# Fitting a minibinder to a bacterial SCP domain

The site on this bacterial SCP domain-containing protein poses a mixed chemical problem. Aromatic rings and an exposed strand edge lie among polar loops and charged helical residues, so a binder has to cover nonpolar surface while replacing the hydrogen bonds that polar groups would otherwise make with water. The structures and binding outcomes here are all predictions, with no experimental measurements behind them.

Target sequence: MGVSLKAIDYGMVAAMALALIAGPGNALADSEATVLLEAHNRYREDVGVPPLAWSPPLAESAQAWAEHLAATNSFAHSAAGGYGENIWKGTAGAYELSDMVDSWGAEKQYFVSDGVFPAVATTGNWRDVGHYTQIIWRQTTEVGCGLASGQGWDVLVCQYTPPGNYIGQPPL

Starting minibinder, 65 residues: MKYYIHMKLFLISDEDPEDVKEYEGPILELEDPTAEEREEASNKQMEELLEEVKELPGKIIFHPD

Co-folded model of the target and the binder:
Amino acid sequence: MGVSLKAIDYGMVAAMALALIAGPGNALADSEATVLLEAHNRYREDVGVPPLAWSPPLAESAQAWAEHLAATNSFAHSAAGGYGENIWKGTAGAYELSDMVDSWGAEKQYFVSDGVFPAVATTGNWRDVGHYTQIIWRQTTEVGCGLASGQGWDVLVCQYTPPGNYIGQPPL
Amino acid sequence: MKYYIHMKLFLISDEDPEDVKEYEGPILELEDPTAEEREEASNKQMEELLEEVKELPGKIIFHPD
Repeated sequence: MGVSLKAIDYGMVAAMALALIAGPGNALADSEATVLLEAHNRYREDVGVPPLAWSPPLAESAQAWAEHLAATNSFAHSAAGGYGENIWKGTAGAYELSDMVDSWGAEKQYFVSDGVFPAVATTGNWRDVGHYTQIIWRQTTEVGCGLASGQGWDVLVCQYTPPGNYIGQPPL
Repeated sequence: MKYYIHMKLFLISDEDPEDVKEYEGPILELEDPTAEEREEASNKQMEELLEEVKELPGKIIFHPD
């Protein structure tokens, strides 16, 4: 008789504990997510591809990676290969969120619009346009970003699904 | 599997935001690196670029490949 009540209490406690652990503590504010999403979508509108939607799961993943980079004073892509990724690092407090996206978007000046990846840069090196081509990648549908600060730096990580920059495919 | 590291640093003048200096690391190619090896190599390139500009004023931005 009492075993079922204890099992119910344990299940309810576990669910409550999981909810508390899963709280929104480090996510970007809704206004910050909107700024980042709109900055991406301005570049996409400019080239005539559908807008991205915000992805809370990508934002959570991107936030965790931004926090890792900020805490360790590191600058490296995350290990997972299932999404695209853009990273920005700069002097803490010196830049607005839209400036960070615009630093990636400025690569447009080297972009070859009718190219097939990796032949997409006037410079001959796709790495000169690779942040921009991910932003405008037609087949990419979602973005999620995270922002962290540490050791005098701000770090922005944005993750994308499906990933762009596939060899043999045009961005547009 | 080949993994590439090519990092750029931009140094932006406090007095003139249009005065931007670019510093570029070498293209590094790694064969089947672990996550730790990739992070260590990226951080080494970052540190080398920061050494080039350590005495200069300005705001710093890094761009990975």

In the starting model, the binder's fourth strand pairs with a target strand, I60 and F62 making backbone hydrogen bonds to target T91 and K89. The binder's helix lies along the target's S74–A76 loop, and its first strand reaches target R127 and D128. Each variant is made from the current lead and compared with it, beginning with this design.

## M7→W + I60→V + F62→V

Predicted binding after M7→W + I60→V + F62→V is sharply reduced. In the lead, M7 rests on target F75, I60 on target W153, and F62 on both rings as well as target K89. The variant cannot be placed reliably, so its contacts are unknown. The valines probably leave those rings poorly covered, and tryptophan may crowd target F75, but the effects cannot be separated.

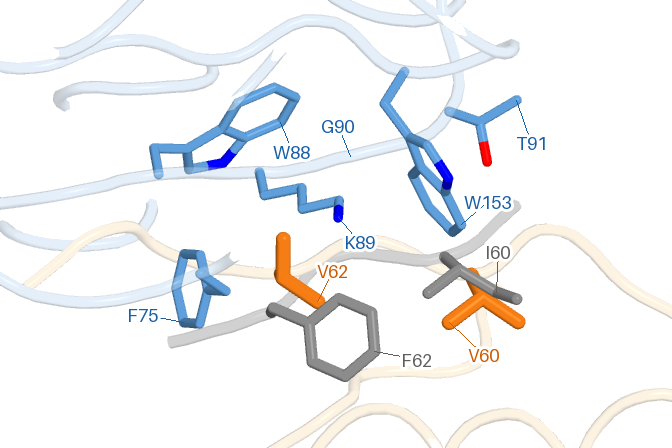
F62→V and I60→V overlaid on the earlier pose, with old side chains gray, new ones orange, and target residues, including F75, K89, T91 and W153, blue. Only one of the repeated predictions is pictured each time, with dashes for its possible hydrogen bonds; a bond that most other predictions lack is treated as absent in the text.

## E18→D + N43→D + M46→V

Together, E18→D + N43→D + M46→V greatly lower the computed affinity. Binder E18 sits in a loop with no consistent target contact. On the helix, N43 hydrogen-bonds to target S74 and the F75 backbone, while M46 lies against target K89. The swaps put a charge beside the target loop and shorten a nonpolar side chain, but no dependable complex emerges to show which change matters.

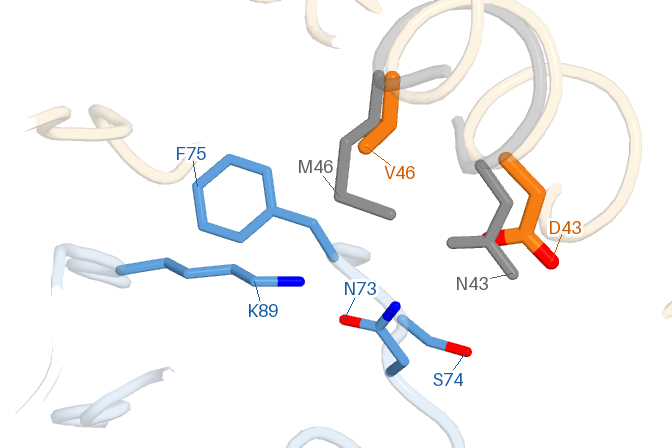
N43→D and M46→V overlaid on the earlier pose, beside target N73, S74, F75 and K89.

## H63→E

For H63→E, the predicted outcome is a loss of affinity. This fourth-strand histidine hydrogen-bonds to target S103 and nestles against S103 and W104. Glutamate gives up those contacts and brings a negative charge close to target E107, so repulsion probably compounds the poorer fit. Binder I12 also leaves target Y95, and binder E39 stops packing against target S74.

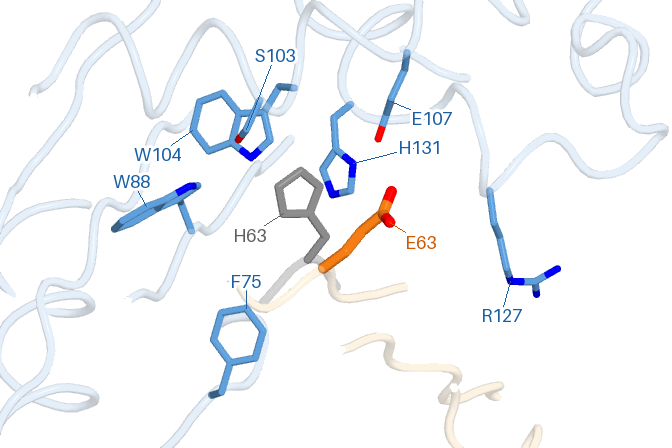
H63→E among target residues including S103, W104, E107 and H131.

## I60→V + I61→R + F62→T

Modelled binding after I60→V + I61→R + F62→T is much weaker. These positions form the nonpolar middle of the pairing strand: I61 touches target W88 and Y95, while its neighbours between them cover target W153, F75 and K89. The variant has no trustworthy placement. Valine and threonine both suit strands, so I suspect the lost bulk and the charge introduced among aromatic rings more than any backbone preference.

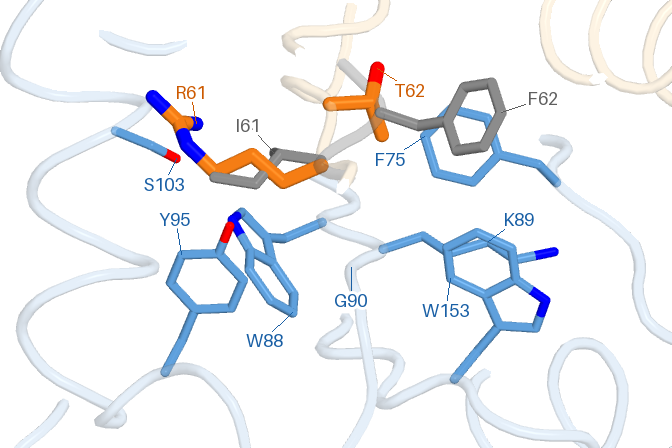
I61→R and F62→T overlaid on the earlier pose, near target F75, W88, Y95 and W153.

## H6→M + E39→S + S42→N

The combination H6→M + E39→S + S42→N lowers predicted affinity steeply. In the lead, first-strand H6 leans on target R127, helical E39 hydrogen-bonds to target H68 and S74, and S42 sits against target A76. Serine may be too short to reach the glutamate's partners, and asparagine may fit poorly so near the loop. With no reliable bound structure, both ideas remain conjecture.

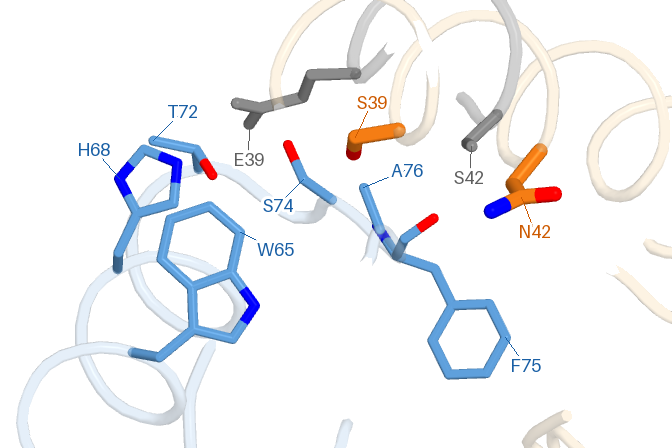
E39→S and S42→N overlaid on the earlier pose, near target H68, S74, F75 and A76.

## L50→R

For L50→R, the prediction is a large loss of affinity. Leucine on the binder's helix packs against target W153, and so does arginine. The losses appear elsewhere, as binder H6, I12 and E39 stop packing against target R127, Y95 and S74, respectively. A charged group may be a poor substitute for leucine beside this ring, though the local contact does not explain so large a drop.

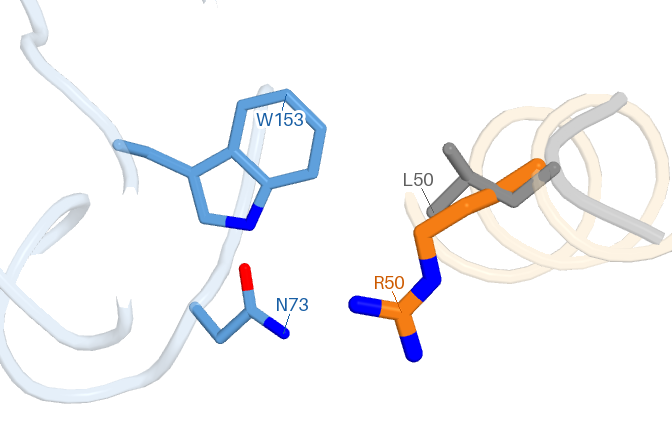
L50→R with target N73 and W153.

## I60→V + H63→L + D65→E

Binding after I60→V + H63→L + D65→E is predicted to fall a long way. The lead's terminal D65 forms a salt bridge with target R127 and a backbone hydrogen bond to target H77. Glutamate keeps the charge but extends its reach, leucine cannot make the histidine's hydrogen bond to target S103, and valine offers target W153 less surface. The variant's placement is uncertain, and no single swap can be blamed.

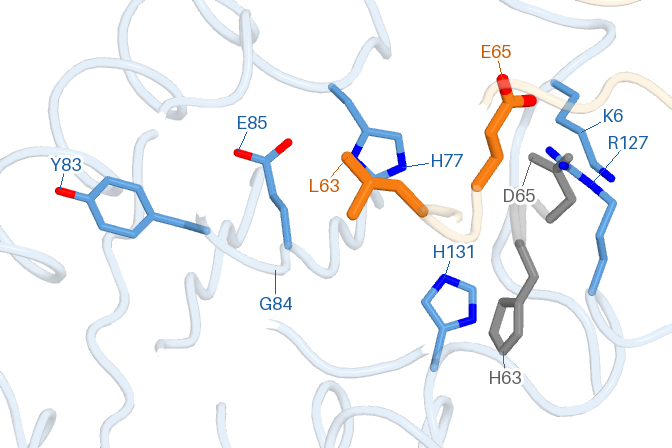
D65→E and H63→L with target residues including H77, E85, R127 and H131.

## N43→E

On its own, N43→E greatly lowers the expected affinity. Asparagine ties the binder's helix to target S74 and the F75 backbone, whereas with glutamate no convincing complex forms. Glutamate is longer, is charged and lacks the amide's hydrogen-bond donor, any of which could matter this close to a loop backbone.

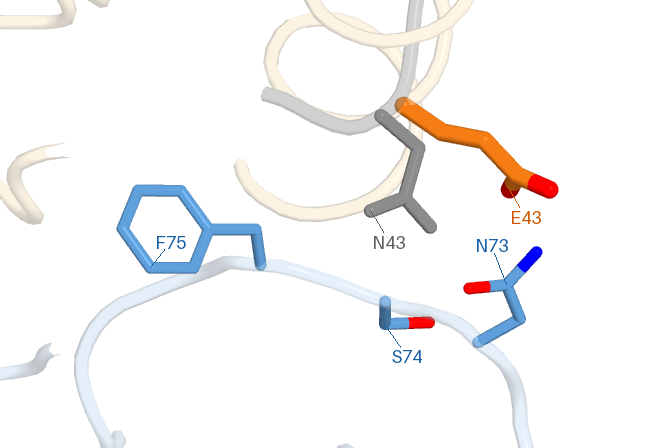
N43→E overlaid on the earlier pose, beside target N73, S74 and F75.

## K8→Y

For K8→Y, the computed result is a loss of affinity. The first-strand lysine forms a salt bridge with target D128, which tyrosine replaces with a hydrogen bond. Binder H63 gains packing and a hydrogen bond with target E107, but I12 and K59 leave target Y95, and E39 no longer packs against target S74. The new contacts apparently do not repay the lost charge pair and packing.

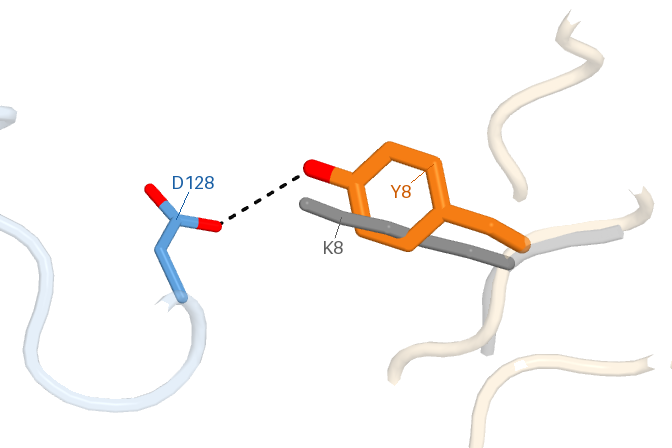
K8→Y beside target D128.

## N43→D + M46→V + P64→L

Predicted binding after N43→D + M46→V + P64→L is greatly improved, and this variant becomes the current lead. D43 keeps the asparagine's hydrogen bonds, and V46 rests on target F75 where methionine touched target K89. At the end of the fourth strand, L64 retains proline's contacts with target F75 and H77 and its backbone hydrogen bond to target H131, while trading target I87 for A76.

Further off, binder I27 replaces Y4 against target R127, K59 reaches target T91, and H63 meets target H131. The D65 salt bridge and the I12 contact with target Y95 are lost.

Valine and leucine may together enclose target F75 more snugly. The same helix swaps fared badly alongside E18→D, which points toward L64, although that swap is not tested alone.

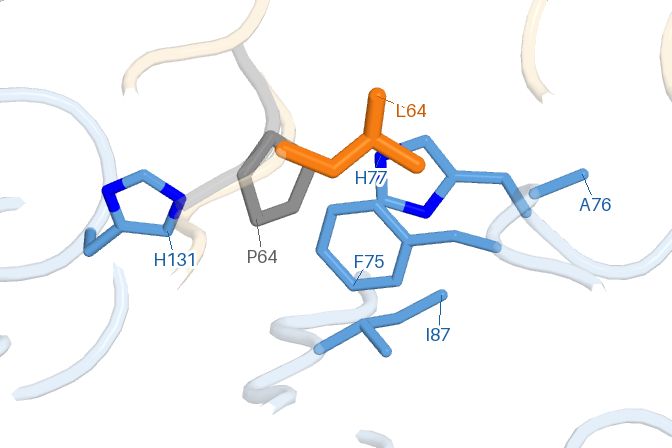
P64→L with target F75, A76, H77, I87 and H131.

## D43→W

In the new lead, D43→W cuts modelled affinity severely. The aspartate's hydrogen bonds to target S74 and the F75 backbone disappear, and tryptophan only grazes target N73. The binder shifts, and its K59 loses target T91. The ring is probably too bulky for this junction of helix and loop.

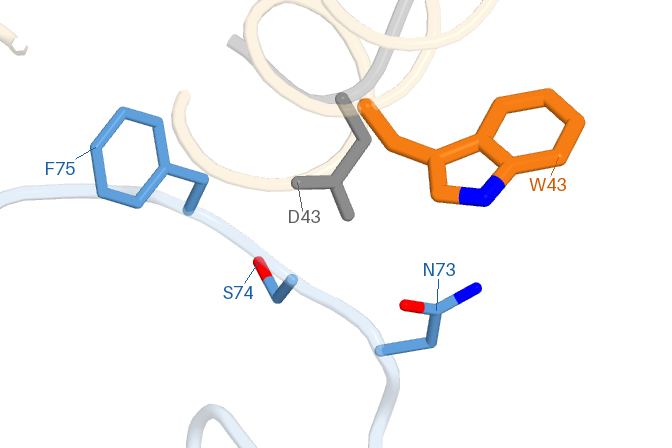
D43→W beside target N73, S74 and F75.

## D43→S

For D43→S, the prediction is essentially no change in affinity, so the lead keeps D43. Serine merely brushes target N73, S74 and F75, without the aspartate's hydrogen bonds. Perhaps those bonds only just cover the cost of stripping water from a carboxylate, leaving a small neutral residue no worse off.

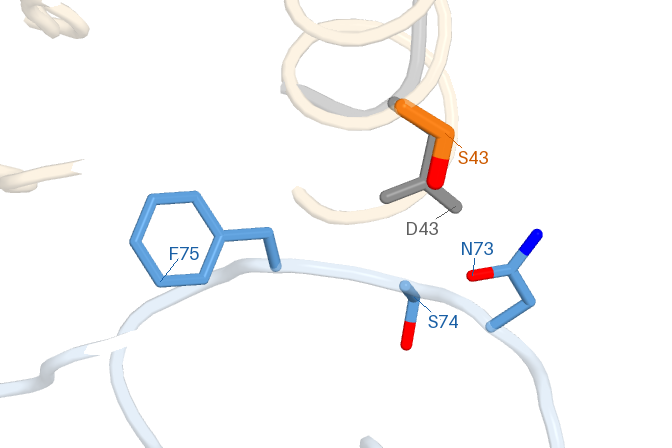
D43→S beside target N73, S74 and F75.

## D43→N

Computed binding after D43→N is improved, and the restored asparagine joins V46 and L64 in the current lead. It makes the same contacts with target S74 and the F75 backbone as aspartate, while binder M7 comes away from target F75, so contacts alone do not explain the gain. A neutral amide plausibly makes these bonds at a lower desolvation cost, which also fits serine's tie with aspartate.

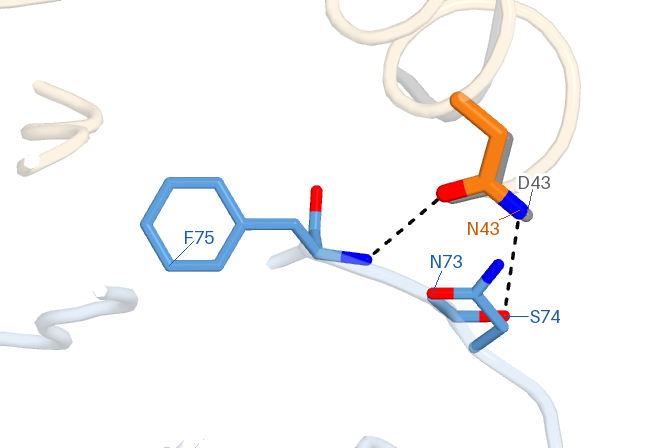
D43→N beside target N73, S74 and F75.

## K8→I + E39→Y + I60→F

Together, K8→I + E39→Y + I60→F lower predicted affinity drastically. Isoleucine cannot keep the salt bridge to target D128, and tyrosine replaces a glutamate that hydrogen-bonds to target H68. Phenylalanine adds bulk where I60 pairs with target T91 and touches W153. The strands and the helix are thus disturbed at once, and there is no dependable pose from which to apportion the damage.

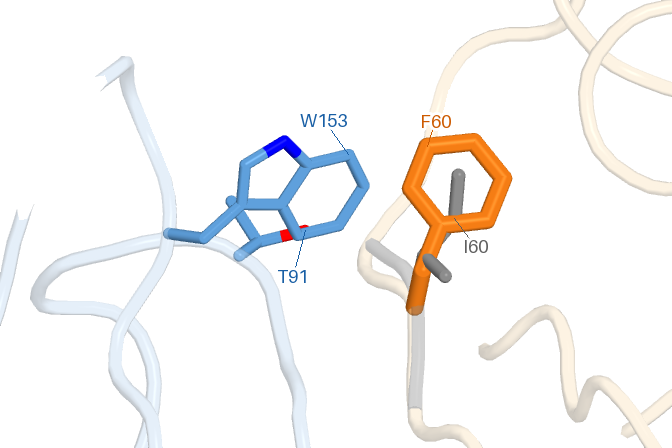
I60→F overlaid on the earlier pose, with target T91 and W153.

## K59→S

For K59→S, the expected outcome is a large loss of affinity. This fourth-strand lysine lies against target A94 and Y95 without forming a salt bridge to the target, and the serine variant cannot be positioned with confidence. Lysine's long hydrocarbon stem probably supplies packing that serine cannot, though its charge may also contribute.

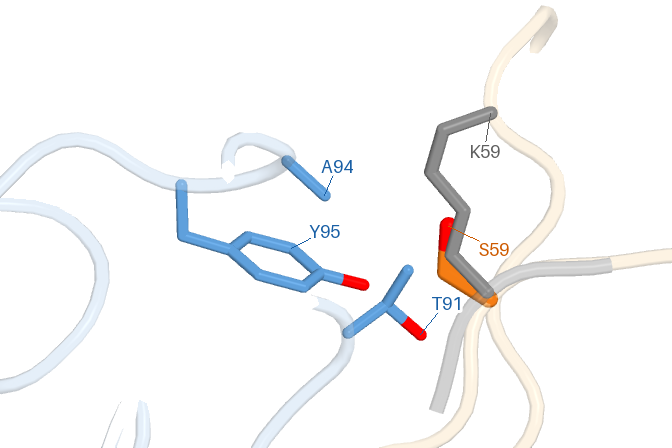
K59→S overlaid on the earlier pose, near target T91, A94 and Y95.

## E39→Q + S42→W + F62→Q

Predicted binding after E39→Q + S42→W + F62→Q is far weaker, with no well-defined complex. In the lead, E39 engages target H68 and A76, S42 hydrogen-bonds to the target's F75 backbone, and F62 fits among target F75, K89 and W153. Tryptophan may crowd the loop, while the glutamines remove a charge and an aromatic ring. Their separate effects are unknown.

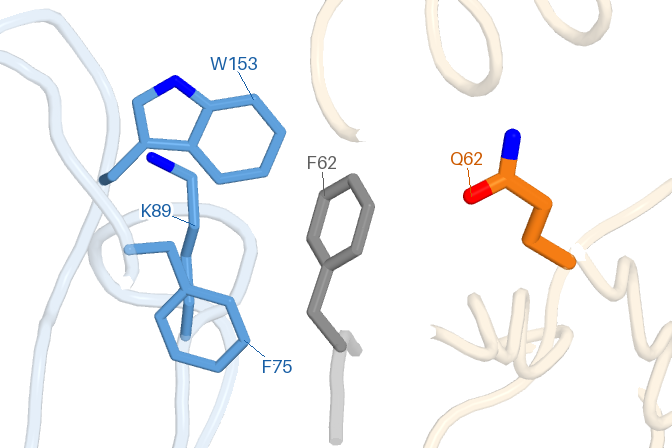
F62→Q overlaid on the earlier pose, with target F75, K89 and W153.

## The resulting design and what the target favors

The best design overall is the D43→N variant. It differs from the start only by M46→V + P64→L, is predicted to bind far better, and has a confidently modelled interface.

Final sequence: MKYYIHMKLFLISDEDPEDVKEYEGPILELEDPTAEEREEASNKQVEELLEEVKELPGKIIFHLD

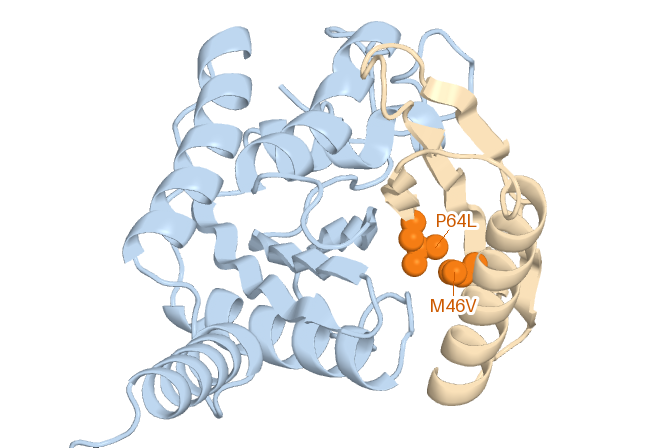
The whole final complex, with the target pale blue, the binder pale orange, and the side chains changed by M46→V and P64→L as orange spheres.

The predictions favor a binder strand paired with target K89 and T91 and carrying substantial side chains: long K59 against target A94 and Y95, nonpolar I60 and I61 against target W153 and W88, and aromatic F62 beside target F75. The evidence for positions 60 to 62 comes only from combined swaps. Histidine suits position 63, near target S103 and W104, and the aliphatic V46 and L64 are favored as a pair around target F75.

On the binder's helix, the models prefer a compact neutral amide at 43 for the target's S74–F75 loop and leucine at 50 for target W153. E39 and the small S42 look worth keeping, though neither is tested alone. On the first strand, a positive charge at 8 complements target D128.

The predictions argue against an acid at binder position 63, glutamate or a bulky ring at 43, arginine at 50, a short side chain at 59, and combinations that shrink the middle of the pairing strand or make it polar.